# Mutational analysis of a nanobody designed against a Syf1-like HAT-repeat protein

The target was the pre-mRNA-splicing factor Syf1-like N-terminal HAT-repeats domain-containing protein from Protostomia.

Target sequence: MPRIWLDNCEFLMSQGLITRTRRTFDRALRALPITQHPRIWPLYIKFVRMYDLKETAVRVYRRYLKVRWHRIGSLDFRV

Starting nanobody, numbered sequentially along the chain: QVQLVESGGGSAQPGGSLRLSCAVSGSTIAIKYRGWFRQAPGKQRELVARIRVFIDTENYADSVKGRFTISRDNGWNTVYLQSNSLKPEDSAVYYCNVRKYGSSPDDYYDYWGQGTQVTVSS

Predicted structure:
């Protein structure tokens, strides 16, 4: 369920565990059907912005654009 | 440490409105919830409204749904409670609250303001 993954990611974010948080987001996207990915992406993008992860941001936005064409206007690549 | 400064309390007539504000300063990392609780004399402190900060979702007590609205500024410096259609049973001390994640997933730390009195005439 996306909620369980999101709760875990929020906790890991709160603890500053950047690598573990990123891997957990990636696991959530692999484990969940693509129809549930819109539940994950908003928090993943917040995580990337919060920790200024430029390389991760590029990869996240590329995947996000592939999956969510209709919401392109919500992407922000600024630091 | 988190510091909370409340404002906007006072007296109102039934059907009136008050807008409560809560400014936060200090460390804002690891905040899970920002919200408002209230406590009437002889009663337990109860949730009024809160926002889950990371996902920006709102929860309201059933007794205030449709009458109260929680909101915040874009920077999460201030959280507001717009309290409309006030009733005498809304009279209480209103506390601003921050709940931060603790050191494990089930832990948390609560921080409280000093409280602001809301009194609705009967």
């Amino acid at each position: 369920m996306p909620r369980i993954w999101l709760d875990n990611c929020e906790f890991l974010m709160s603890q500053g565990l950047i690598t573990r948080t990123r891997r957990t987001f990636d696991r959530a996207l692999r484990a969940l059907p693509i129809t549930q990915h819109p539940r994950i992406w908003p928090l993943y993008i917040k995580f990337v912005r919060m920790y200024d992860l430029k390389e991760t941001a590029v990869r996240v936005y590329r995947r996000y654009l592939k999956v969510r064409w209709h919401r392109i206007g919500s992407l922000d690549f600024r630091v | 440490q988190v510091q909370l400064v409340e404002s906007g309390g006072g007296s109102a007539q039934p059907g009136g409105s008050l807008r409560l504000s809560c400014a936060v300063s200090g460390s804002t990392i690891a905040i899970k919830y920002r919200g408002w609780f209230r406590q009437a004399p002889g009663k337990q402190r109860e949730l009024v409204a809160r926002i889950r900060v990371f996902i920006d979702t709102e929860n309201y007590a059933d007794s205030v749904k449709g009458r109260f609205t929680i909101s915040r500024d874009n920077g999460w410096n201030t959280v507001y409670l717009q309290s409309n259609s006030l009733k005498p049973e809304d009279s209480a001390v209103y506390y601003c609250n921050v709940r931060k994640y603790g050191s494990s997933p089930d832990d948390y730390y609560d921080y409280w303001g000093q409280g602001t009195q809301v009194t609705v005439s009967s």

All structures and effects on binding described here were computed, not measured.

1. The first candidate carried I55->Y in CDR2 and was predicted to stabilize the complex greatly relative to the starting nanobody. The starting design had no reliable binding mode, whereas Y55 settled against the target's helical residues E10 and L43. A broad aromatic ring can cover both a leucine and the aliphatic stem of a glutamate, which may have anchored the loop. This candidate became the best design so far.

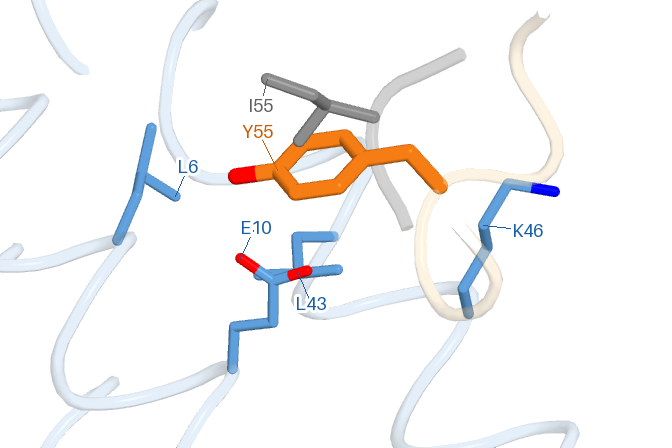
I55->Y beside target L6, E10, L43 and K46, with the old side chain in gray, the new one in orange and target residues in blue. Here and below, any dashes link polar atoms that lie close in one sampled model; a bond that most other predictions lack is treated as absent in the text.

2. A30->T, in CDR1, was predicted to destabilize the complex severely and was discarded. The backbone of A30 had formed a hydrogen bond with the backbone of target S14. Threonine only grazed that serine, and the binder's Y101 also lost its packing against target F11. A branched side chain may have hindered the close approach that a backbone bond requires.

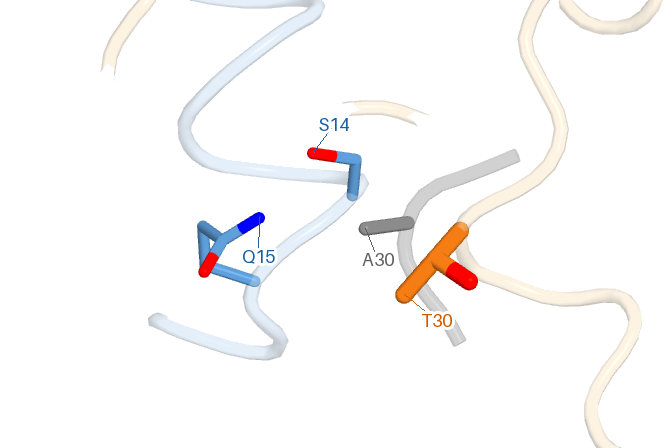
A30->T with target S14 and Q15.

3. The CDR3 pair G102->F/S104->W gave a predicted destabilization and was not kept. G102 had lightly touched target F11 and Q15, but F102 found no persistent partner, and W104 brushed F11 no more than serine had. Meanwhile, the binder's D106 came close to target D7. The added rings thus brought no new packing, and repulsion between the aspartates may have contributed to the loss.

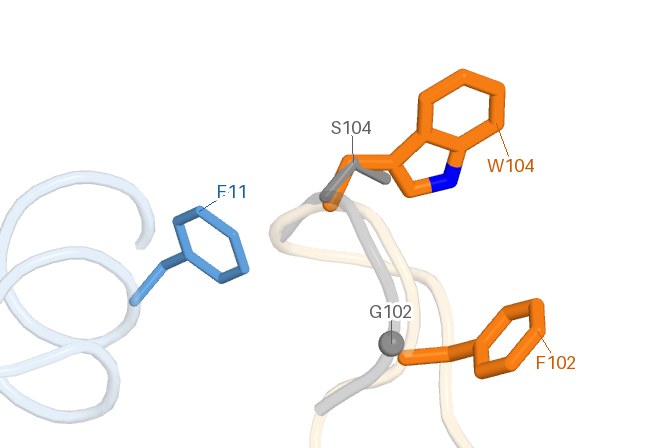
G102->F/S104->W with target F11.

4. With A30->Q/Y101->T, spanning CDR1 and CDR3, the complex was predicted to be much less stable, and the pair was dropped. No dependable binding mode remained. Previously, A30 had made its backbone bond to target S14, while Y101 had hydrogen-bonded to target E10 and lain against E10, F11 and S14. Threonine is probably too short to cover that surface, although either mutation could have been responsible.

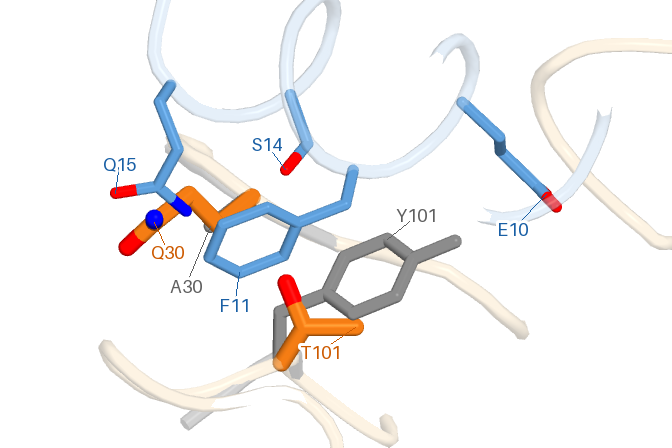
A30->Q/Y101->T laid onto the earlier design's pose, with target E10, F11, S14 and Q15.

5. Two CDR2 mutations, R52->N/F54->Y, were together predicted to destabilize the complex strongly and were rejected. R52 had formed salt bridges with target D7 and E10, and F54 had rested on target E10, M13, S14 and M50. The candidate could not be placed with confidence. Asparagine lacks arginine's charge and reach, and tyrosine adds a hydroxyl near methionines, but these effects could not be separated.

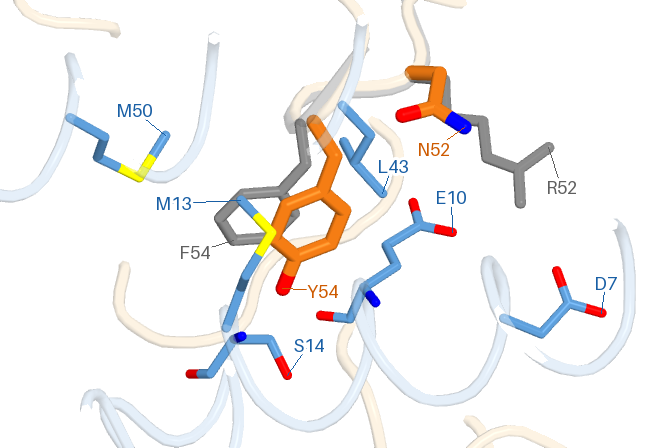
R52->N/F54->Y laid onto the earlier design's pose, with target D7, E10, M13, S14, L43 and M50.

6. K32->S/R52->H, in CDR1 and CDR2, was predicted to cause a large loss of stability and was set aside. The binding mode was again uncertain. K32 had only skirted target E10, whereas R52 had paired with both D7 and E10. Since serine is neutral and histidine mostly so, the pair plausibly removed the positive charge that complemented this acidic patch.

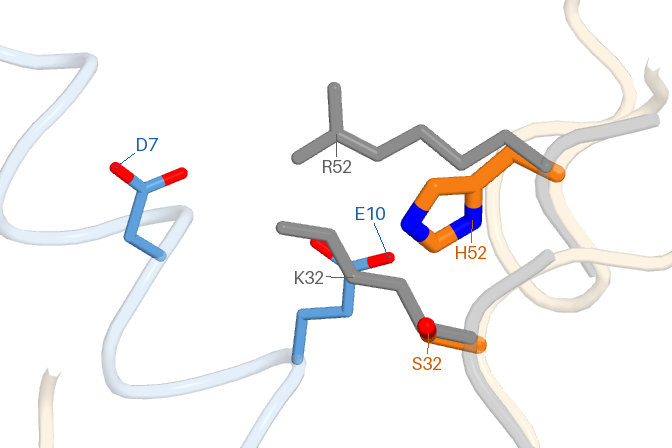
K32->S/R52->H laid onto the earlier design's pose, with target D7 and E10.

7. Combining the reversion Y55->I with S104->G was predicted to destabilize the complex, so neither was retained here. Isoleucine made only glancing contact with target E10 and L43, while glycine, like serine, merely brushed target F11. New hydrogen bonds linked the backbones of binder V53 and F54 to target K46, and that of binder G102 to target Q15. These apparently did not offset the loss of the tyrosine packing and of the bond between binder A30 and target S14.

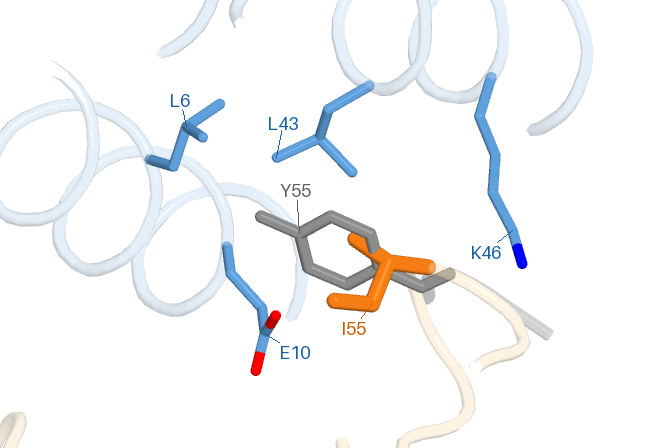
Y55->I with target L6, E10, L43 and K46.

8. For Y55->D, the prediction was a sharp destabilization, and tyrosine stayed. The packing on target E10 and L43 gave way to an ill-defined binding mode. Aspartate offers little nonpolar surface to the leucine and would place a negative charge beside the glutamate, both of which probably counted against it.

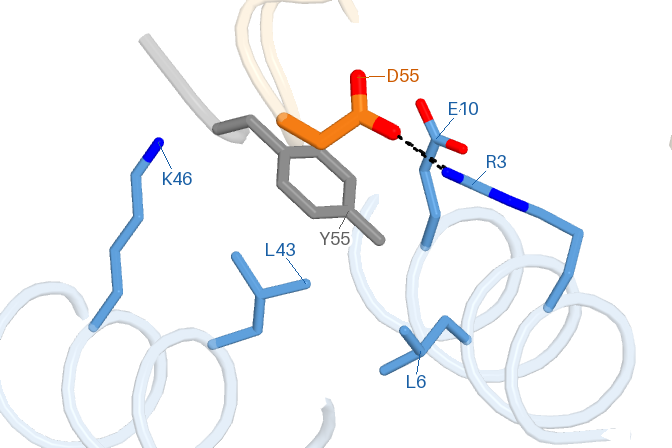
Y55->D with target R3, L6, E10, L43 and K46.

9. The CDR1 mutation K32->H was predicted to make the complex less stable and was not adopted. Histidine formed a hydrogen bond with target E10, which lysine had touched only lightly, so the contacts alone did not explain the result. Lysine's charge may have been worth more near this acidic surface than the new bond.

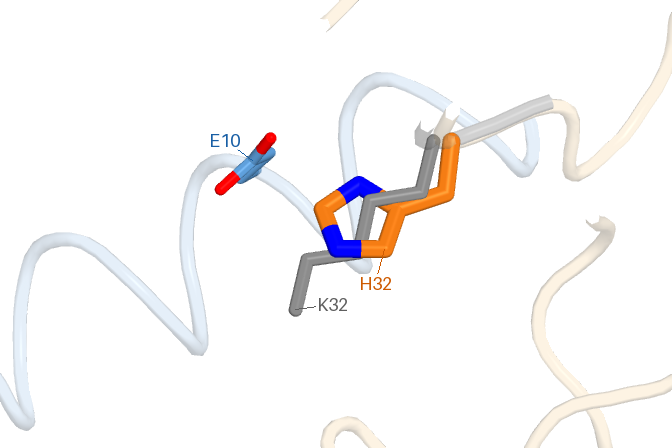
K32->H with target E10.

10. A30->V was predicted to destabilize the complex markedly, leaving alanine in place. Valine packed against target S14, but the backbone hydrogen bond disappeared. Binder Y55 also lost its packing on target E10, as did binder Y101 on target F11. The similar results for threonine and valine suggested that branching at this position, whether polar or nonpolar, disturbed the fit of the other loops.

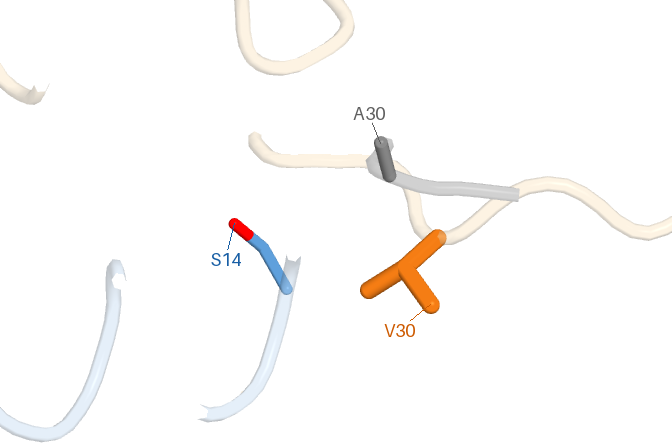
A30->V with target S14, the old binder laid onto the new pose.

11. Y101->L, in CDR3, led to a large predicted destabilization and was discarded. Tyrosine had hydrogen-bonded to target E10 and covered E10, F11 and S14, whereas the leucine candidate had no well-defined placement. Hydrophobicity alone therefore seemed insufficient, since leucine provides neither a flat ring nor a hydroxyl.

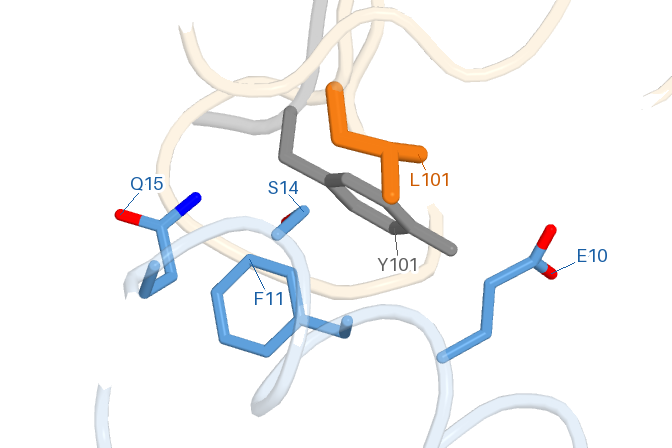
Y101->L with target E10, F11, S14 and Q15.

12. The candidate bearing Y55->V was predicted to form a far less stable complex and was not pursued. Valine scarcely reached target E10 and L43, although the backbones of binder V53 and F54 again bonded to target K46. Taken with isoleucine and aspartate, this suggested that position 55 needed the reach and breadth of a ring.

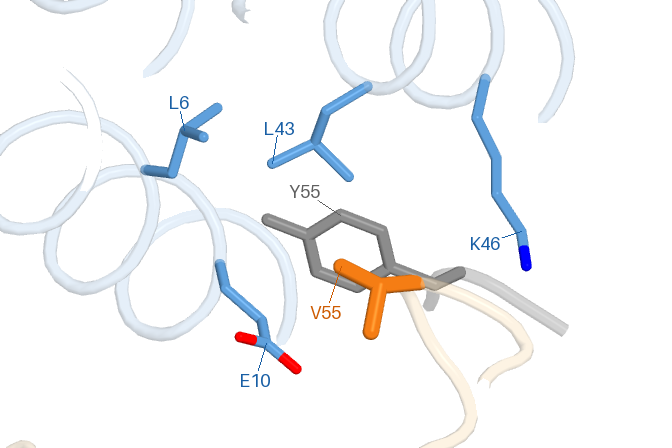
Y55->V with target L6, E10, L43 and K46.

13. In CDR3, S104->G/D106->Y was predicted to stabilize the complex, and both mutations entered the best design so far. Position 104 kept its faint contact with target F11. D106 had lacked a consistent partner, but Y106 hydrogen-bonded to target D7 and packed against it. Exchanging a negative charge for a hydrogen-bond donor near an aspartate was a plausible source of the gain, though glycine may also have helped the loop adjust, and neither mutation was tested alone.

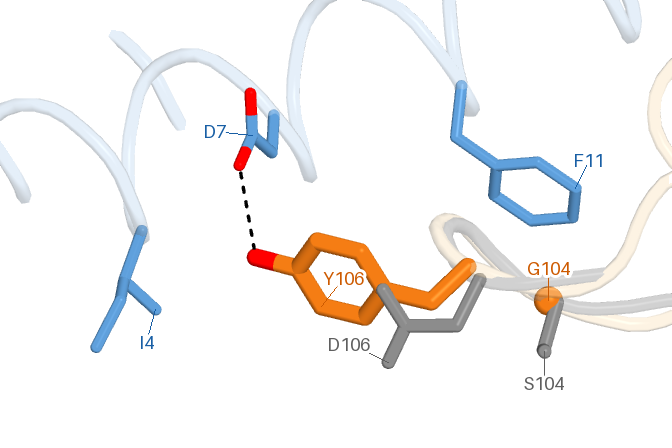
S104->G/D106->Y with target I4, D7 and F11.

14. Y101->F was predicted to leave the stability of the complex essentially unchanged, and tyrosine was retained. Phenylalanine lost the hydrogen bond to target E10 but preserved the packing on E10, F11 and S14. Set against the leucine result, this implied that the aromatic ring mattered much more than the hydroxyl.

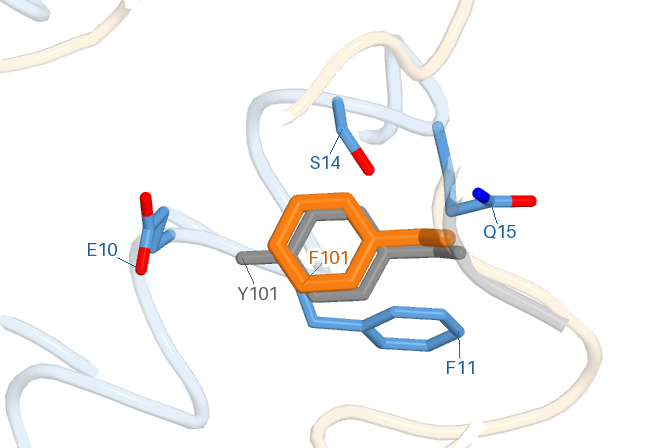
Y101->F with target E10, F11, S14 and Q15.

15. Introducing R52->K/Y101->N, in CDR2 and CDR3, was predicted to destabilize the complex heavily, and the pair was rejected. No credible binding mode replaced the one in which R52 had paired with target D7 and E10 and Y101 had covered E10, F11 and S14. Lysine keeps the charge but lacks arginine's forked hydrogen-bonding group. Because removing the ring at position 101 could alone have accounted for the result, the suitability of lysine remained open.

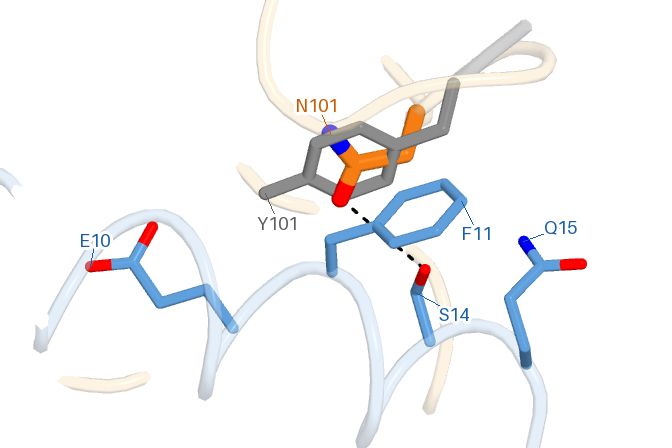
Y101->N with target E10, F11, S14 and Q15.

16. F54->V, in CDR2, was predicted to stabilize the complex and was carried forward. Valine kept the packing on target E10, M13 and S14 but gave up target M50, and binder K32 no longer packed against E10. These contacts did not account for the gain, although a smaller side chain may have fitted more comfortably against the helix.

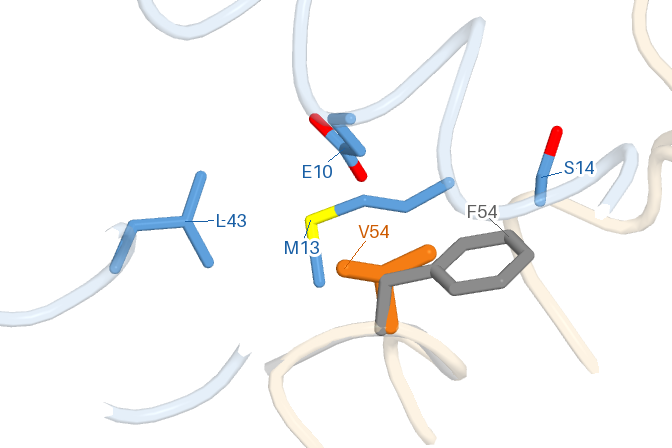
F54->V with target E10, M13, S14 and L43, the old binder laid onto the new pose.

The best design overall carried F54->V/I55->Y/S104->G/D106->Y. It was predicted to form a far more stable complex than the starting nanobody, with a confidently modelled interface.

Final sequence: QVQLVESGGGSAQPGGSLRLSCAVSGSTIAIKYRGWFRQAPGKQRELVARIRVVYDTENYADSVKGRFTISRDNGWNTVYLQSNSLKPEDSAVYYCNVRKYGSGPYDYYDYWGQGTQVTVSS

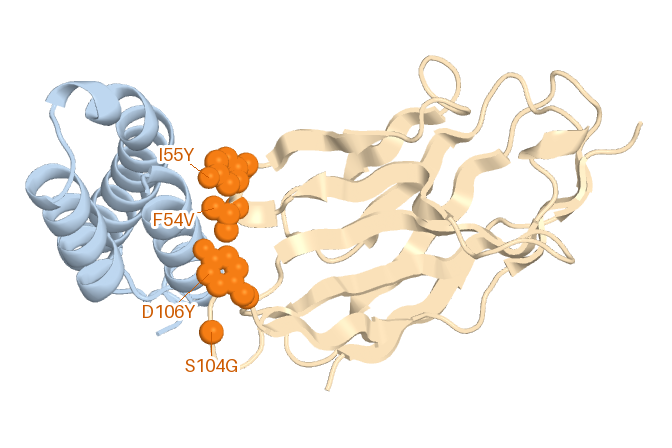
The whole final complex, with the target in pale blue, the binder in pale orange and side chains differing from the start as orange spheres.

Overall, the predictions favored a binder that covered the target's helical surface from D7 to S14 and extended to L43. Aromatic rings were preferred at two binder positions: tyrosine at 55, against target E10 and L43, and tyrosine or phenylalanine at 101, against E10, F11 and S14. At position 54, compact valine suited target E10, M13 and S14 better than phenylalanine. Small alanine at position 30 allowed the backbone bond to S14, and binder P105 lay against target N8 and F11.

Near the target's acidic residues, the predictions favored positive charges and hydrogen-bond donors. Binder R52 formed a salt bridge with E10 in the final model, although it was never mutated alone. Lysine was preferred to histidine at position 32, and tyrosine at 106, introduced with glycine at 104, engaged target D7. The predictions argued against branched side chains at position 30, nonaromatic ones at 55 and 101, paired bulky rings at 102 and 104, and probably negative charges facing target D7 or E10.